Target: Replication factor A protein 3, from Tulasnellaceae.

Target sequence: MEHSTPRVNSALLPKYVGRTVRLTCKIIKLQGETAIVKAPDEGQVTVKLTMDSNISDDFVDIIGKVEDANTIKMYRSSNWGSNVDLDLVNKTIEEIHRLTDWFN

Starting minibinder sequence: SLFPILILFSDARQEVKQRVPPDKKRQPLSKAVEIFEPLFKEEKRKAEEEGEDEEEIERFEEMMEEMINEMHHYIRFLKKNQ

Predicted complex (target, then binder):
Amino acid sequence: MEHSTPRVNSALLPKYVGRTVRLTCKIIKLQGETAIVKAPDEGQVTVKLTMDSNISDDFVDIIGKVEDANTIKMYRSSNWGSNVDLDLVNKTIEEIHRLTDWFN
Amino acid sequence: SLFPILILFSDARQEVKQRVPPDKKRQPLSKAVEIFEPLFKEEKRKAEEEGEDEEEIERFEEMMEEMINEMHHYIRFLKKNQ
């Protein structure tokens, strides 16, 4: 079975170092080859961008590899518009992990 | 917008399918439907109050109904095979 691509918040990043994850986030600042973003739990995450990133919205959904407790190397991004309820996203992330953690 | 909640529901289903043993999937999937169904309805209500595009709201409703129906069908399948 291939690895799942779990959806995470910033607090979960240490658990997933070395794995590919999905992060929905708000762009705080774009700094050339990196972005500083706000995760659904309001933590700051550093995202290493690729040359072909197509980030144009305030909110994006990122697939990438967790490099350390607060850094993700981006593989793909999708623009999710200007009005995303990050608290709802975070609640959803927490519920998904609760539903699956019972069987770990 | 309306599509994030649909994507989040799809992710929940995928995570349970991939990480929970087959004989234990029914309860977490049923719980996911219980959690998300009212959230879908609330997001639609907010979009209607905020005057979002009627075509986008209609498409959301169609996708939501399809995903909920597929989940109920899958849960029934799991119940019959336990």

All structures and binding effects here are computed estimates that only experiments could confirm.

## Mutant 1: D11I/A32I/E43I

What happens when the binder takes on isoleucine at three positions across helices 1 and 2?

Prediction: D11I/A32I/E43I scores below the starting design, which remains the parent sequence. Binder D11 forms a salt bridge with target R7, A32 grazes target L99, and E43 lies against target L88. The mutant cannot be placed reliably on the target. Losing the salt bridge may contribute, but the changes are not tested separately.

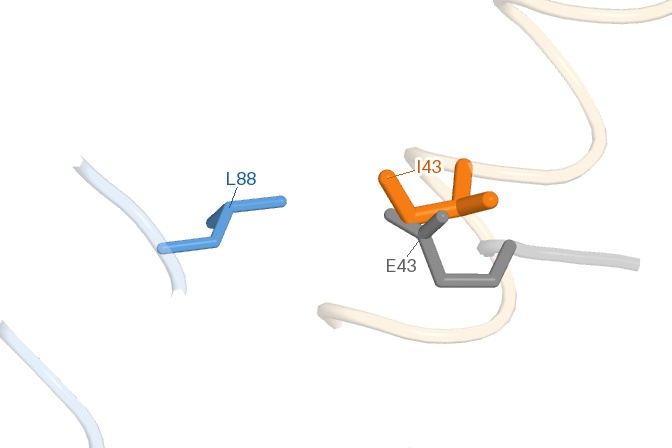
E43I beside target L88, with the old side chain in gray, the new one in orange and target residues in blue. These views use one predicted model apiece and draw its polar contacts as dashes; the text counts only contacts that most of the models share.

## Mutant 2: A12F

How does an aromatic ring compare with a methyl group at this helix 1 position?

Prediction: A12F is predicted to be tolerated, without gain, so alanine stays. The ring keeps alanine's contact with target I96 and also reaches L99. Meanwhile, binder E15 loses touch with target I96, and binder R19 with target T100, so gains and losses may cancel.

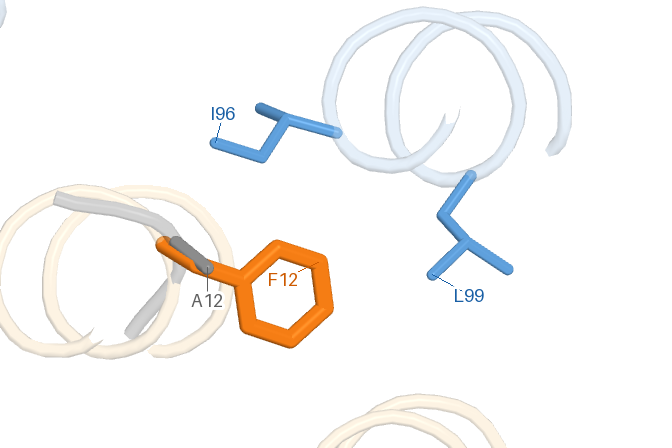
A12F with target I96 and L99.

## Mutant 3: I5L

Does it matter where this hydrophobic side chain in helix 1 branches?

Prediction: I5L scores about level with the parent sequence and is not kept. Either isomer rests against target L88, which may explain the tie. Elsewhere, binder F3 meets target W80 while binder E43 loses its contact with target L88.

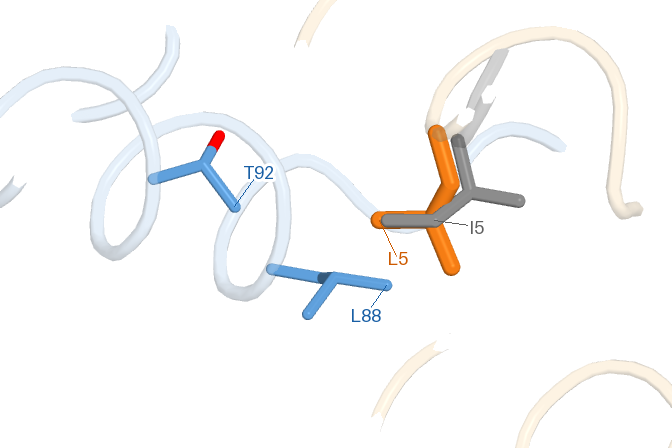
I5L with target L88 and T92.

## Mutant 4: P21W

What does tryptophan do in place of proline in the loop between helices 1 and 2?

Prediction: P21W is computed to be unfavorable and is dropped. Binder P21 has no consistent target contact, and the mutant has no dependable bound model, so contacts do not explain the result. Proline restricts the backbone and may help shape this loop.

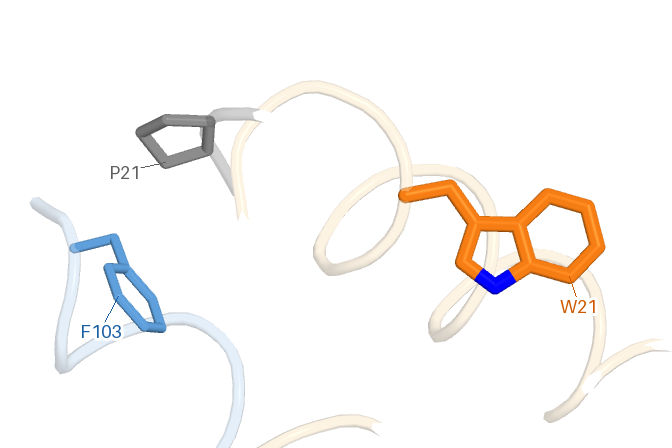
P21W laid onto the parent sequence's pose, with target F103.

## Mutant 5: L39M

How does flexible methionine compare with leucine in helix 2?

Prediction: L39M is computed to be neutral, leaving the parent sequence unchanged. Both side chains touch target L88, suggesting that either supplies enough hydrophobic surface. Binder Q18 loses its contact with target S4 at no evident net cost.

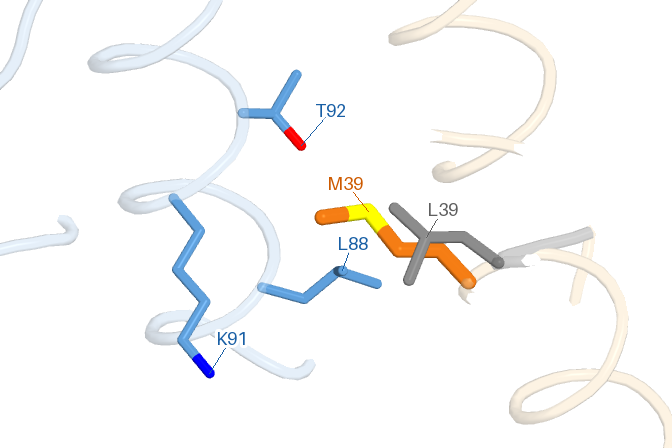
L39M with target L88, K91 and T92.

## Mutant 6: D11E

What follows from lengthening an acidic side chain in helix 1 by one carbon?

Prediction: D11E scores about the same as the parent sequence, so aspartate stays. The salt bridge to target R7 survives, although binder Q18 parts from target S4. Between these two acids, exact length seems to matter little.

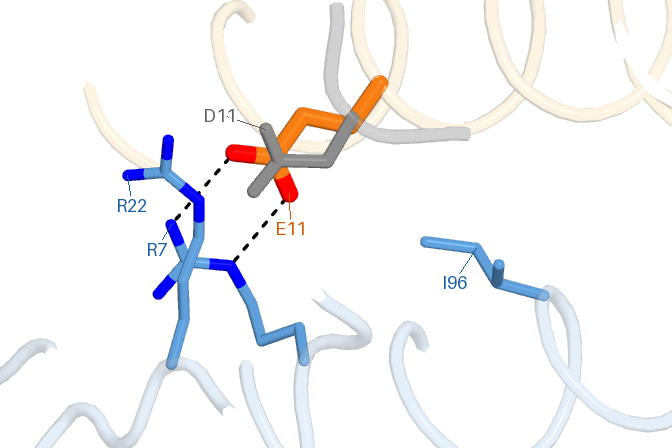
D11E with target R7, R22 and I96.

## Mutant 7: F36V

What is the effect of exchanging an aromatic ring in helix 2 for valine?

Prediction: F36V is predicted to be damaging and is set aside. Binder F36 sits against target T92, whereas the mutant's placement is uncertain. Valine is shorter and less suited to helices, so it may leave a gap or unsettle helix 2.

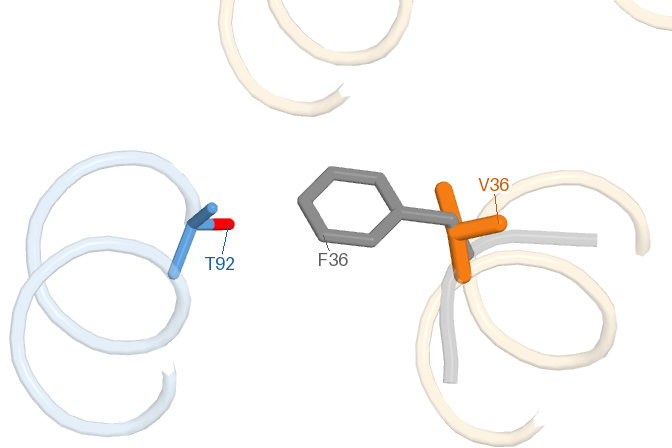
F36V with target T92.

## Mutant 8: K25L

What happens when leucine replaces lysine near the start of helix 2?

Prediction: K25L scores above the parent sequence and takes its place. Neither residue touches the target consistently, so contacts offer no explanation. The effect may be indirect, perhaps through leucine's preference for helices or the removal of a positive charge.

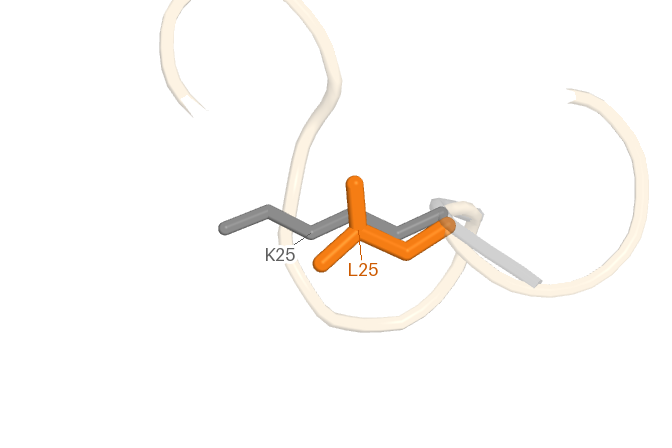
K25L, with no target residue close enough to be drawn.

## Mutant 9: E43R

How does the design respond to a charge reversal further along helix 2?

Prediction: E43R is computed to be unfavorable, and glutamate is retained. Binder E43 lies near the like charge of target D85, so a positive residue might seem a natural fit. Yet arginine forms no lasting target contact and gives up glutamate's contact with target L88, which may account for the decline.

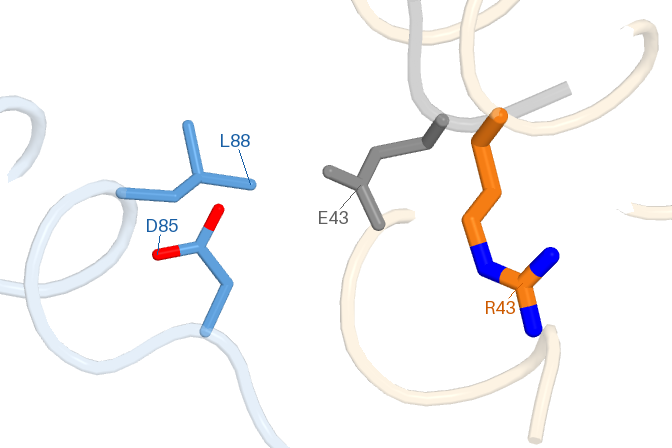
E43R with target D85 and L88.

## Mutant 10: V16L

What does one extra carbon do at this hydrophobic position in helix 1?

Prediction: V16L is predicted to be strongly advantageous and joins the parent sequence. Valine only brushes target T100, while leucine settles against target I96 and L99. Its longer reach probably covers this hydrophobic patch more fully.

Other contacts shift too. Binder R19 gains a hydrogen bond to target Y16, though it also approaches the like charge of target K15, and binder Q27 replaces K24 against target F103.

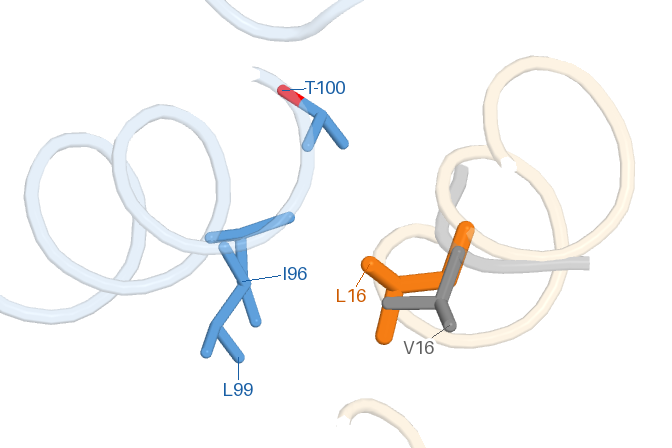
V16L with target I96, L99 and T100.

## Mutant 11: K31F

How does phenylalanine fare in place of a helix 2 lysine?

Prediction: K31F scores far below the parent sequence and is discarded. The ring keeps lysine's contact with target L99 and adds F103, so the contacts alone do not explain the drop. A rigid ring may fit less comfortably than a flexible, charged chain. Touching more of the target does not guarantee better predicted binding.

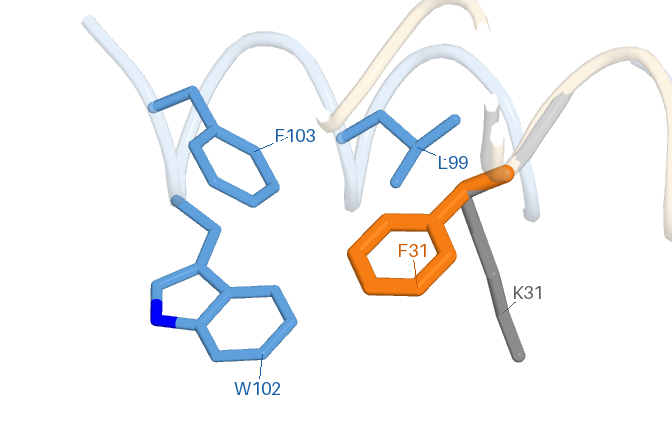
K31F with target L99, W102 and F103.

## Mutant 12: L16K/P21K/A32S

What results from placing lysines in helix 1 and the loop, together with serine in helix 2?

Prediction: L16K/P21K/A32S is computed to be highly unfavorable, and none of its changes is kept. Binder L16 nestles against target I96 and L99, while P21 skims target F103 and N104, and A32 skims target I96 and L99. No reliable complex emerges for the mutant. A charge facing the hydrophobic patch is a plausible cause, but the other two changes could also contribute.

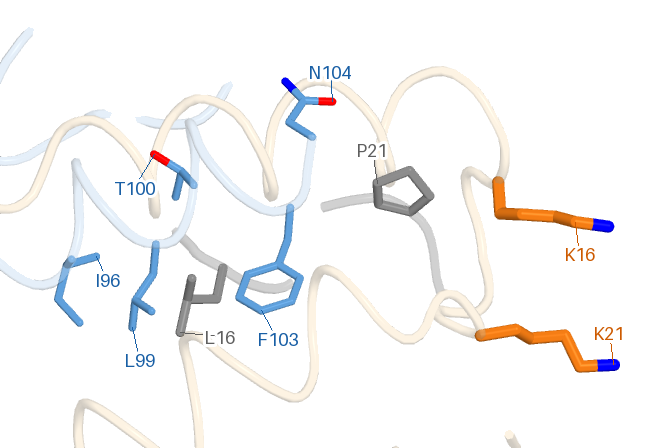
L16K and P21K laid onto the parent sequence's pose, with target I96, L99, T100, F103 and N104.

## Mutant 13: F36L

How does leucine compare with phenylalanine at position 36 in helix 2?

Prediction: F36L is predicted to be severely damaging, so phenylalanine stays. In the parent sequence, the ring now meets both T92 and I96 of the target, while the mutant finds no convincing bound position. With valine also unfavorable, the site appears to need the ring's size or shape as well as its hydrophobicity.

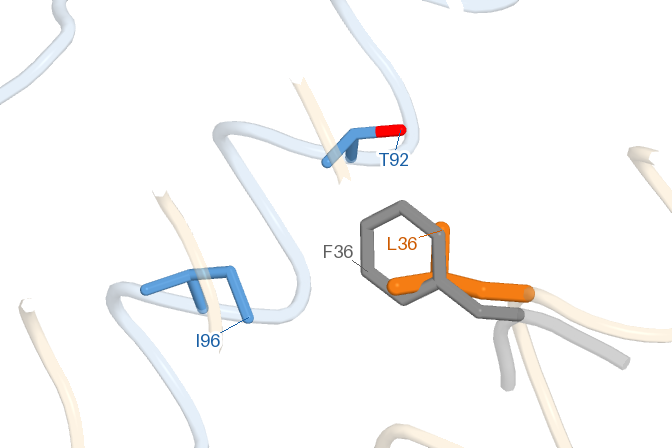
F36L with target T92 and I96.

## Mutant 14: L16M/I35V/E50D

What do three conservative changes across helices 1 and 2 add up to?

Prediction: L16M/I35V/E50D scores below the parent sequence and is not adopted. Binder M16 keeps leucine's contacts with target I96 and L99 and adds T100. Position 35 still touches target E95, and neither acid at 50 has a regular target partner.

Binder P21 and K24 replace Q27 against target F103, and binder R19 loses its hydrogen bond to target Y16 while moving away from target K15. The decline cannot be assigned to any one change.

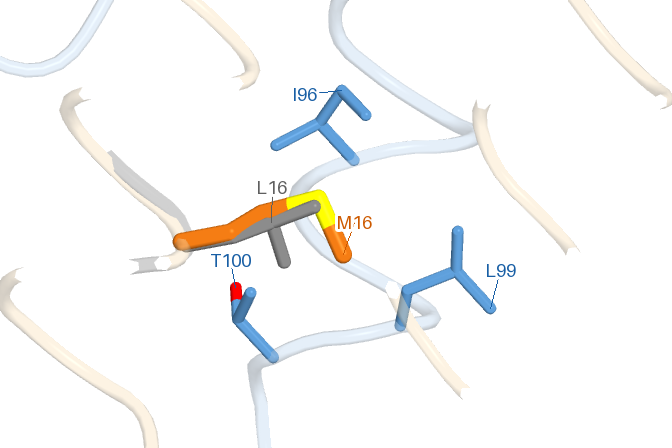
L16M with target I96, L99 and T100.

## Mutant 15: P28A

What happens when a proline within helix 2 becomes alanine?

Prediction: P28A is computed to be favorable and is carried forward. Both residues touch target F103, but binder K24 and K31 now meet that ring too, and binder I35 reaches target L99. Alanine has the backbone NH that proline lacks, which may allow a more regular helix that fits the target more closely.

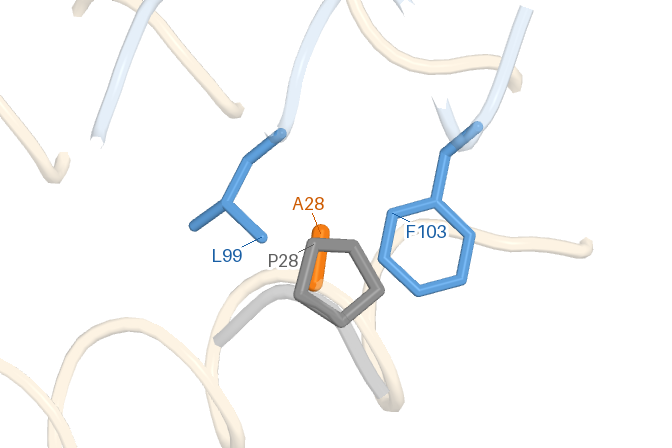
P28A with target L99 and F103.

## Mutant 16: E15Q/Q18D/R19Q

What comes of redistributing charged and neutral polar groups at the end of helix 1?

Prediction: E15Q/Q18D/R19Q is predicted to be advantageous, and all three changes enter the parent sequence. Binder Q15 keeps glutamate's contacts with target P6 and I96 and adds hydrogen bonds to target H97 and the backbone of R7. Binder D18 retains the contact with target S4, hydrogen bonds to its backbone and also reaches H3.

Binder Q19 preserves arginine's contact with target T100 and its backbone hydrogen bond to target N104, but loses the bond to target Y16. The new hydrogen bonds may explain the gain, though no single change can be credited.

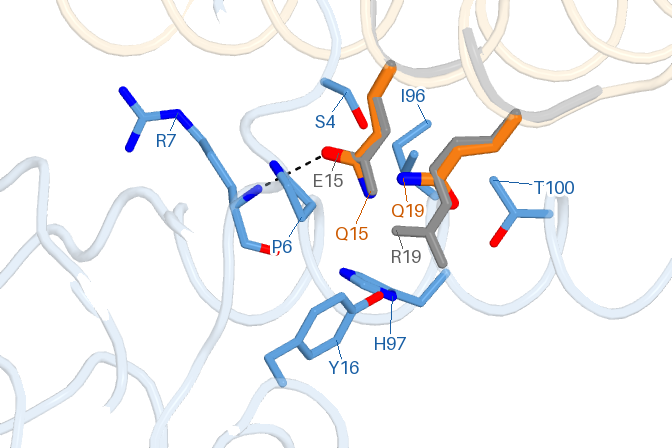
E15Q and R19Q with target S4, P6, R7, Y16, I96, H97 and T100.

## What the predictions favor

The best design combines E15Q/V16L/Q18D/R19Q/K25L/P28A. It scores far above the starting design, and its interface is modelled with confidence.

Final sequence: SLFPILILFSDARQQLKDQVPPDKLRQALSKAVEIFEPLFKEEKRKAEEEGEDEEEIERFEEMMEEMINEMHHYIRFLKKNQ

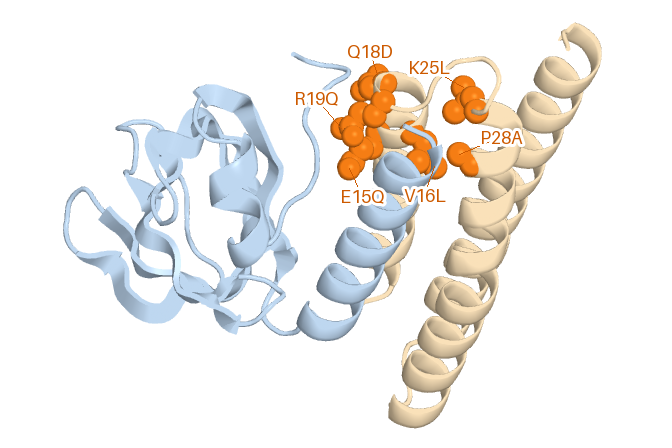
The whole final complex, with the target in pale blue, the binder in pale orange and side chains that differ from the start as orange spheres.

The predictions favor close hydrophobic coverage of the target's helical surface from L88 to F103. Binder position 16 does best with leucine against target I96 and L99, and position 36 with phenylalanine against target T92 and I96. Alanine is preferred to proline at 28, beside target F103. Around target L88 there is more freedom, with isoleucine or leucine accepted at binder position 5 and leucine or methionine at 39.

Polar contacts border this surface. Either acid at binder position 11 pairs with target R7, and binder Q15, D18 and Q19 are favored as a set of hydrogen bonding partners. Leucine is also preferred to lysine at 25, without a direct contact to explain it.

On the binder, the predictions argue against smaller aliphatic residues at 36, phenylalanine at 31, arginine at 43 and tryptophan in place of the loop proline at 21. A charge at 16 also looks risky, although that evidence comes only from a combined mutant.